Student: The target is a restriction endonuclease type IV Mrr domain-containing protein from a Thermoprotei archaeon.

Target sequence: MKNLVVDLVAQELLKRGLSVERSKSISGVSGVEHVFDVVGVKDGEVVLAVDCLEGLADQTSIVSLWLKLFDTEISKYVLVVAGEISSEAERMIEEFEIKVLSFSADDVDGFSRSFEELLEVL

Starting minibinder: ARVSERFFDIMMNMMKDLKKIKEEFEREDEETEKIIIKEARSAFEEFMRIFSPPADDDDDDDDDRFERKEIKRLVAKFARIIYAREKKINA

Co-folded model of the target and the binder:
């Protein structure tokens, strides 16, 4: 299921003229390496990073990705959740202004429309 | 309160403080970095005061053990990041 979500994200980024790299390691300011599931590249620069979660996104998931964003200073980021987000995680997402797209794993057709709309407001 | 709840409270407070620092100073300079490191160390020290070293893992159920393992991983990653950034400003 996660591979399907990664493939959908990659297809949407390719439609927008971006090069796509999977499981991309990016060094943080600390020199610690962080991996993003998918990155979109334009003119040799990472212009968007995306992580994909399947199932429940909880507080631990949000802290983990926040630490990565904090250290890499990536400004254009989307978390894609195929499943549910806990109430505690939703509050963290709102507080820290993390862009999130959630969808039911049973509604793959809705993903492309939702992802396009999200990218228009980034 | 469970150790996980106390950990997330400490982390949330730290994350909010770091967000405020970045918004207020809007600079990537050494002074801002020192403030960031000081705040992060304070949060880590608070965590260590509350979070007793585990004696063993016999009395945890599978959900608690999995959650504590994830928290340990987060703490280790946090420590690596802060330690490395601190070394850079003290060099």
């Amino acid at each position: 299921m996660k591979n399907l979500v990664v493939d959908l994200v990659a297809q949407e980024l390719l439609k927008r003229g971006l090069s796509v790299e999977r499981s991309k390691s990016i060094s943080g300011v600390s020199g610690v390496e962080h991996v993003f599931d998918v990155v979109g590249v334009k003119d040799g620069e990472v212009v968007l990073a995306v992580d994909c979660l399947e199932g429940l996104a909880d507080q631990t998931s949000i802290v983990s990705l926040w630490l990565k964003l904090f250290d890499t200073e990536i400004s254009k980021y989307v978390l894609v959740v195929a499943g549910e987000i806990s109430s505690e995680a939703e509050r963290m997402i709102e507080e820290f202004e993390i862009k999130v797209l959630s969808f039911s794993a049973d509604d793959v057709d809705g993903f492309s429309r939702s992802f396009e709309e999200l990218l228009e407001v980034l | 309160a469970r150790v996980s709840e106390r950990f997330f409270d400490i982390m949330m407070n730290m994350m909010k403080d770091l967000k405020k620092i970045k918004e207020e100073f809007e600079r990537e300079d050494e002074e801002t970095e020192k403030i960031i490191i000081k705040e992060a160390r304070s949060a880590f020290e608070e965590f260590m005061r509350i979070f007793s070293p585990p004696a063993d893992d016999d009395d945890d159920d599978d959900d608690d053990r999995f959650e504590r393992k994830e928290i340990k991983r987060l703490v280790a990653k946090f420590a690596r990041i802060i330690y490395a950034r601190e070394k850079k400003i003290n060099a």

All structures and binding effects here are computed predictions, not measurements.

Is changing the binder's Lys22 to Arg and Arg68 to Val beneficial, detrimental or neutral?

Tutor: Detrimental, by prediction, so the starting sequence remains the working design. Position 22 trades a salt bridge with target Glu73 for packing and a backbone hydrogen bond at target Phe70. Position 68 makes no lasting contact either way. The cost may lie partly elsewhere, since binder Met14 and Lys19 let go of target Trp66 and Glu95.

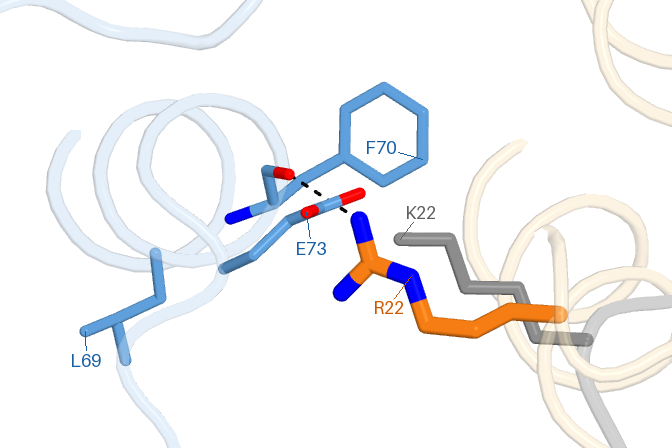
Lys22 to Arg near target Phe70 and Glu73, with the old side chain gray, the new one orange and target residues blue. These views use one predicted model apiece and draw its polar contacts as dashes; the discussion ignores those that don't recur across predictions.

Student: Do Lys16 to Glu, Leu18 to Ala, Ile81 to Glu and Ala84 to Ser give the target a stronger partner?

Tutor: No, a far weaker predicted one, with no reliable placement. Binder Lys16 and Ile81 lie against target Glu95 and Asp71, so glutamates there may be repelled. Alanine probably also gives up Leu18's packing against target Trp66 and Phe70.

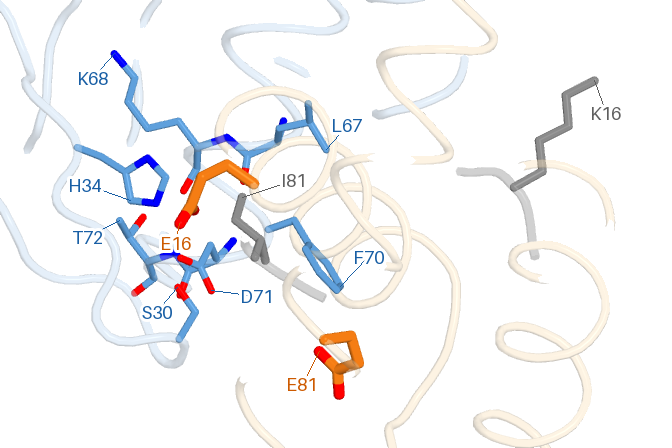
Ile81 to Glu and Lys16 to Glu, overlaid on the earlier pose, with target His34 and Asp71.

Student: Are Met12 to Asp, Lys16 to Pro, Glu28 to Tyr and Lys77 to Met favourable or unfavourable?

Tutor: Strongly unfavourable in the prediction, which finds no convincing complex. Aspartate would put a charge against the target's hydrophobic Met92 and Phe96, and proline may disrupt the binder's first helix.

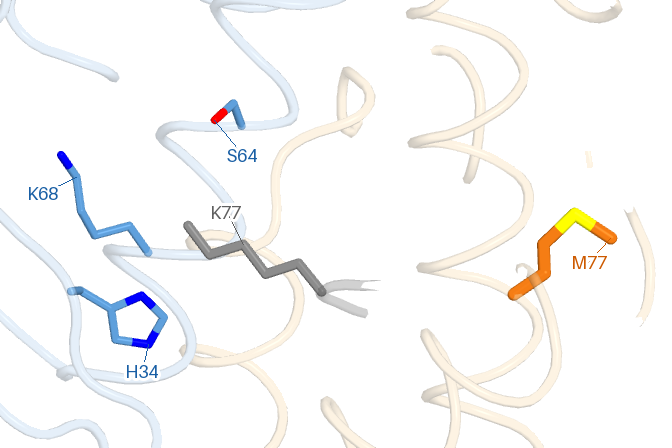
Lys77 to Met, overlaid on the earlier pose, near target His34, Ser64 and Lys68.

Student: Which label fits Phe8 to Ala with Ile81 to Lys: beneficial, detrimental or neutral?

Tutor: Highly detrimental, as modelled, and the binder's position becomes uncertain. Alanine removes the ring that covers target Gln59, Thr60 and Val63. Lysine brings a charge where isoleucine packs against target Val32, His34 and Asp71. Either could be responsible.

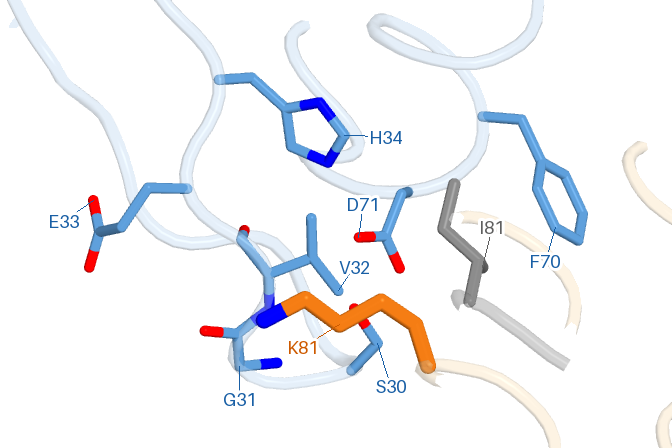
Ile81 to Lys, overlaid on the earlier pose, near target Val32, His34 and Asp71.

Student: Does the target get a stronger partner from Met11 to Phe, Ile36 to Asn, Ile81 to Leu and Ala84 to His?

Tutor: No, a much weaker one is expected. The larger side chains at 11 and 84 might crowd target Val63 and Ser30, but without a trustworthy structure the contacts cannot settle the cause.

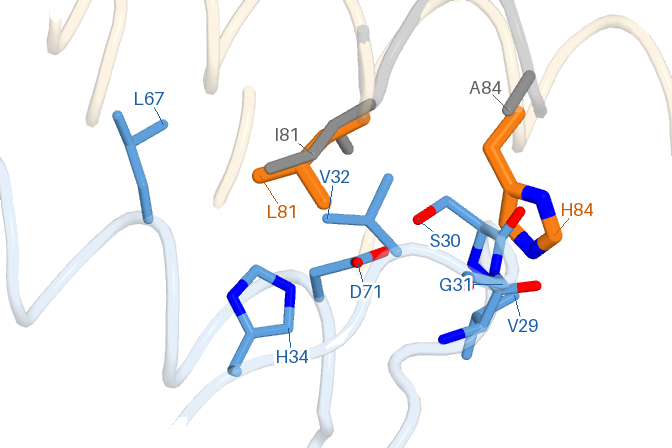
Ile81 to Leu and Ala84 to His, overlaid on the earlier pose, near target Ser30, Val32 and Asp71.

Student: Favourable or unfavourable: Met15 to Ile, Lys16 to His, Ile36 to Trp and Leu74 to Tyr?

Tutor: Very unfavourable, by prediction, despite new contacts. His16 hydrogen-bonds to target Glu95, Trp36 reaches target Trp66, and Tyr74 exchanges target Thr60 for Leu67. However, position 15 loses target Met92, and binder Leu18 loses target Phe70. The bulky rings may disturb a fit that suits the original side chains.

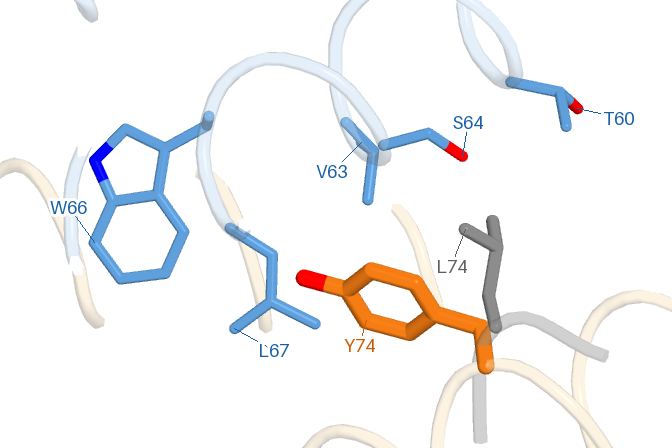
Leu74 to Tyr beside target Thr60, Val63, Ser64 and Leu67.

Student: How would you label Lys19 to Met with Phe78 to Leu?

Tutor: Beneficial in the prediction, and both enter the working design. Position 19 gives up a hydrogen bond to the backbone of target Glu95 and rests on target Phe96, a suitable neighbour for nonpolar methionine. Leu78 only grazes target Leu67, perhaps making room for binder Lys77, which now packs there and hydrogen-bonds to target Ser64. A few packing contacts disappear elsewhere, and neither change can take sole credit.

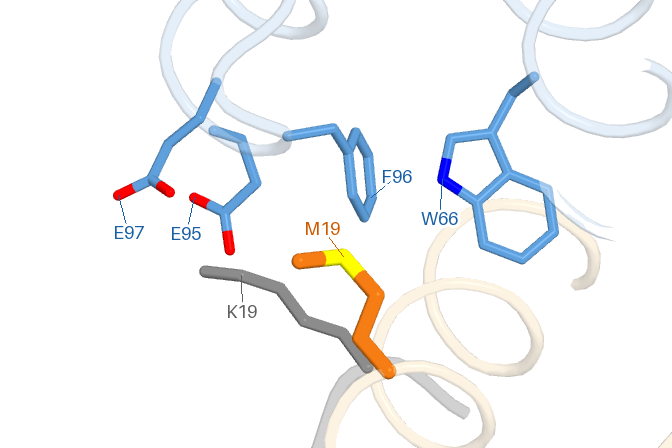
Lys19 to Met near target Trp66, Glu95 and Phe96.

Student: Do Met19 to Phe and Arg85 to Ala make a stronger partner than that working design?

Tutor: No, the modelled partner is far weaker and has no dependable bound position. A rigid ring may not fit where methionine meets target Phe96. Alanine also offers little to replace Arg85's salt bridge with target Asp71 and its packing against target Val29 and Ser30.

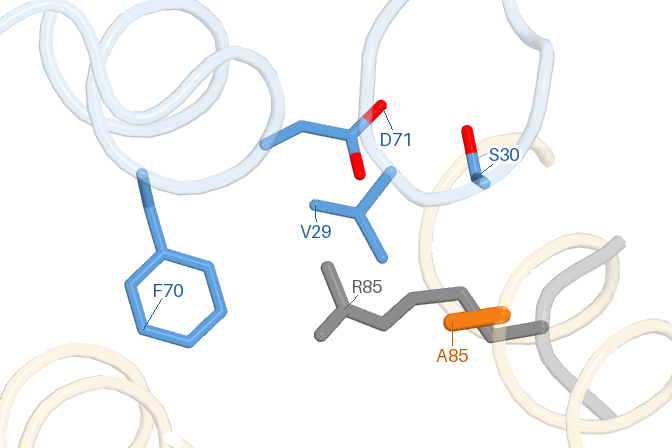
Arg85 to Ala, overlaid on the earlier pose, near target Val29, Ser30 and Asp71.

Student: Is Met12 to Ala with Ala84 to Lys favourable or unfavourable?

Tutor: Neither; the prediction looks neutral, so the working design stays. Ala12 keeps target Phe96 but loses Met92, and Lys84 still touches target Ser30. Both positions seem to allow some variation in size.

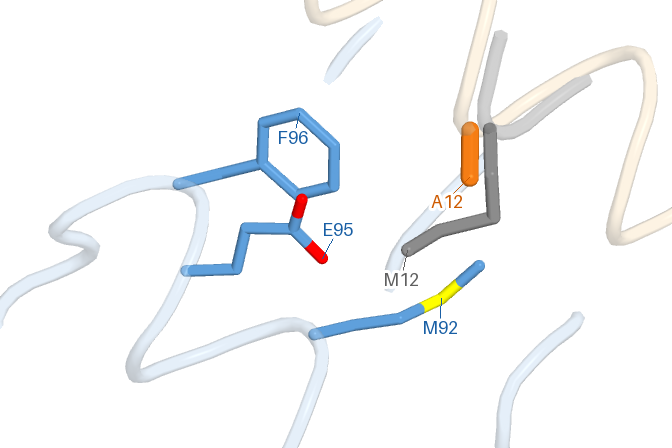
Met12 to Ala facing target Met92, Glu95 and Phe96.

Student: Choose a label for Phe8 to Tyr with Leu78 to Phe.

Tutor: Detrimental, as computed. Tyr8 keeps the ring's packing and adds hydrogen bonds to target Thr60, though these may not repay stripping water from its hydroxyl. Phe78 regains target Leu67 while binder Lys77 loses it, suggesting that the two compete for space.

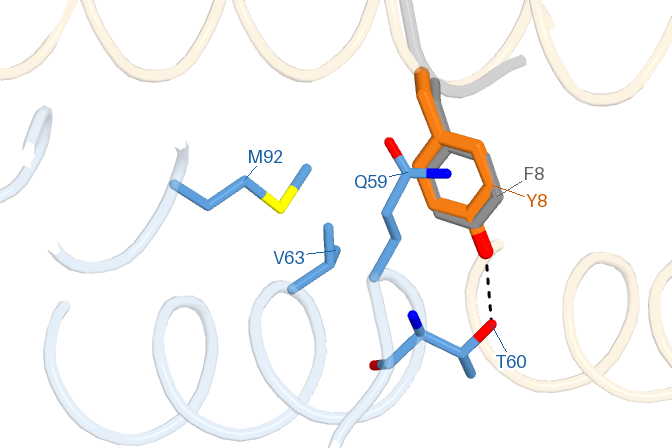
Phe8 to Tyr beside target Gln59, Thr60 and Val63.

Student: Would Phe8 to Asp and Glu70 to Asp give the target a stronger partner?

Tutor: No, a far weaker one is predicted, with no clear way to dock. A small, charged aspartate is probably a poor substitute for a ring lying on target Val63. Shortening binder Glu70 may also cost its contact with target Thr60.

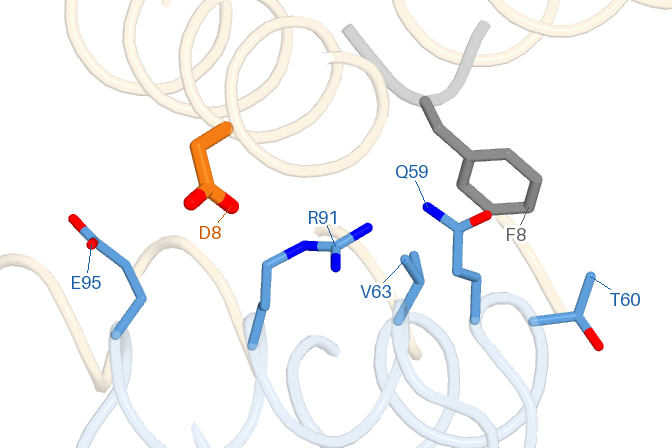
Phe8 to Asp, overlaid on the earlier pose, near target Gln59, Thr60 and Val63.

Student: State whether Met15 to Arg, Arg27 to Asn, Glu70 to Leu and Leu78 to Ile are favourable or unfavourable.

Tutor: Strongly unfavourable in the model, which cannot place the binder with confidence. Met15 sits against target Trp66 and Phe96, where arginine would probably bury a charge. Asparagine also cannot keep Arg27's salt bridge with target Glu73.

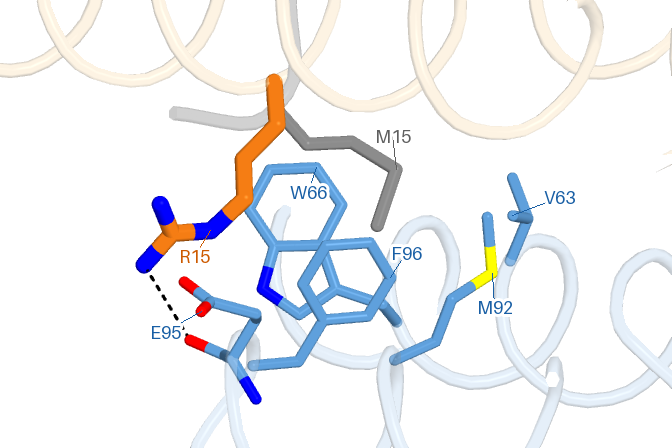
Met15 to Arg among target Val63, Trp66, Met92 and Phe96.

Student: What label goes to Phe8 to Ile, Leu18 to Lys, Ile81 to Lys and Ala84 to Leu?

Tutor: Highly detrimental, by prediction, again without a credible complex. Lys18 would bring a charge to target Trp66 and Phe70, and Ile8 lacks the broad ring that covers target Val63. Lost hydrophobic packing is plausible, but this round isolates no single change.

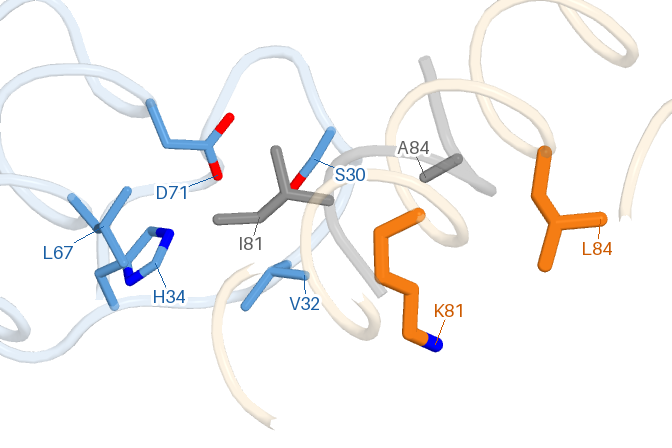
Ile81 to Lys and Ala84 to Leu near target Ser30, Val32 and Asp71.

Student: Is the partner stronger with Lys16 to Arg, Ile36 to Thr, Lys77 to Leu and Arg85 to Gln?

Tutor: Yes, it is predicted to be stronger, and all four join the working design. Arg16 gains a salt bridge with target Glu95 while staying on Phe96. Leu77 gives up hydrogen bonds to target Ser64, which binder Arg73 now engages, and nestles against target Val32, His34 and Leu67. Gln85 trades the salt bridge with target Asp71 for contact with target Phe70, which position 36 releases. The new packing and charge pairing plausibly outweigh the losses.

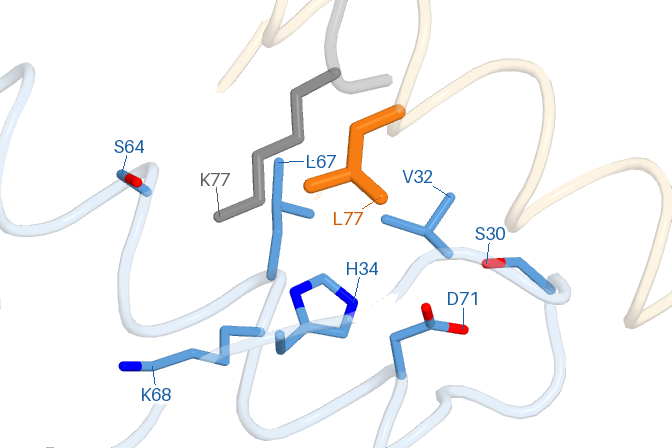
Lys77 to Leu among target Val32, His34, Ser64 and Leu67.

Student: Are Met12 to Ile and Glu70 to Gln favourable or unfavourable?

Tutor: Neither; they look neutral in the prediction and are not kept. Isoleucine touches target Met92 and Phe96 just as methionine does, and position 70 only brushes target Thr60 either way.

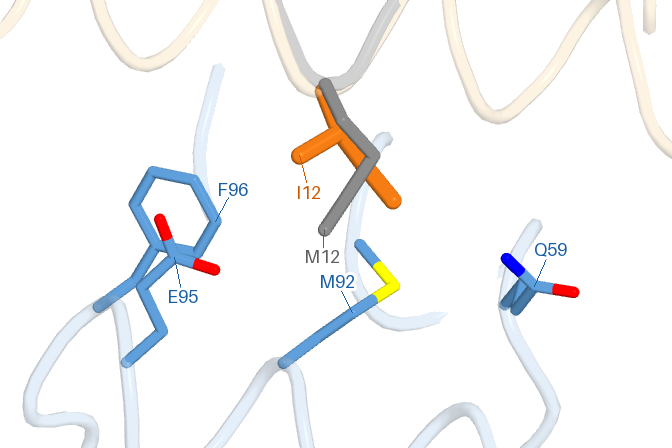
Met12 to Ile facing target Met92 and Phe96.

Student: Beneficial, detrimental or neutral: Met19 to Lys with Lys22 to Arg?

Tutor: Neutral, as modelled, so the working design is unchanged. Lys19 keeps target Trp66 but loses Phe96, while Arg22 settles against target Phe70 and hydrogen-bonds to its backbone. The loss and gain may cancel.

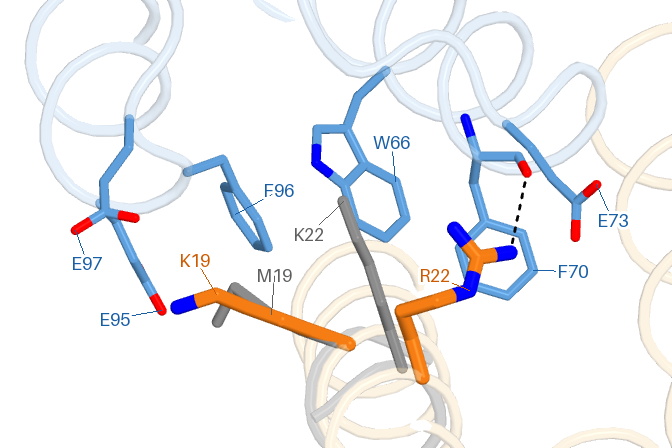
Met19 to Lys and Lys22 to Arg near target Trp66, Phe70 and Phe96.

Student: Which design comes out best overall?

Tutor: The one carrying Lys16 to Arg, Lys19 to Met, Ile36 to Thr, Lys77 to Leu, Phe78 to Leu and Arg85 to Gln. It is predicted to bind better than the start, with a confidently modelled interface.

Final sequence: ARVSERFFDIMMNMMRDLMKIKEEFEREDEETEKITIKEARSAFEEFMRIFSPPADDDDDDDDDRFERKEIKRLVALLARIIYAQEKKINA

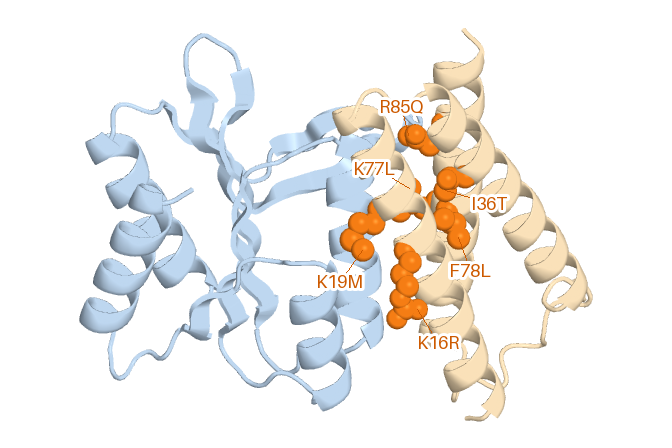
The final complex, with the target pale blue, the binder pale orange and side chains that differ from the start as orange spheres.

Student: What does this target want from a binder?

Tutor: The predictions favour hydrophobic packing from two binder helices. On the first, Phe8's ring covers target Gln59, Thr60 and Val63, while nonpolar Met15, Leu18 and Met19 meet the target's aromatic Trp66, Phe70 and Phe96. On the third, aliphatic Leu74, Leu77 and Ile81 span target Val63, Leu67, Val32 and Phe70.

Polar side chains suit the edges: Arg16 pairs with target Glu95, and Arg73 and Arg80 hydrogen-bond to target Ser64 and the backbone of Ser30. Binder position 12 accepts other nonpolar residues, 19 and 84 can take lysine, and 85 need not form a salt bridge.

The predictions argue against charges at binder positions 8, 12, 15, 18 and 81, removing the ring at 8, proline in the first helix, and large rings at 36 and 74. Each warning is an inference, since every round combines changes.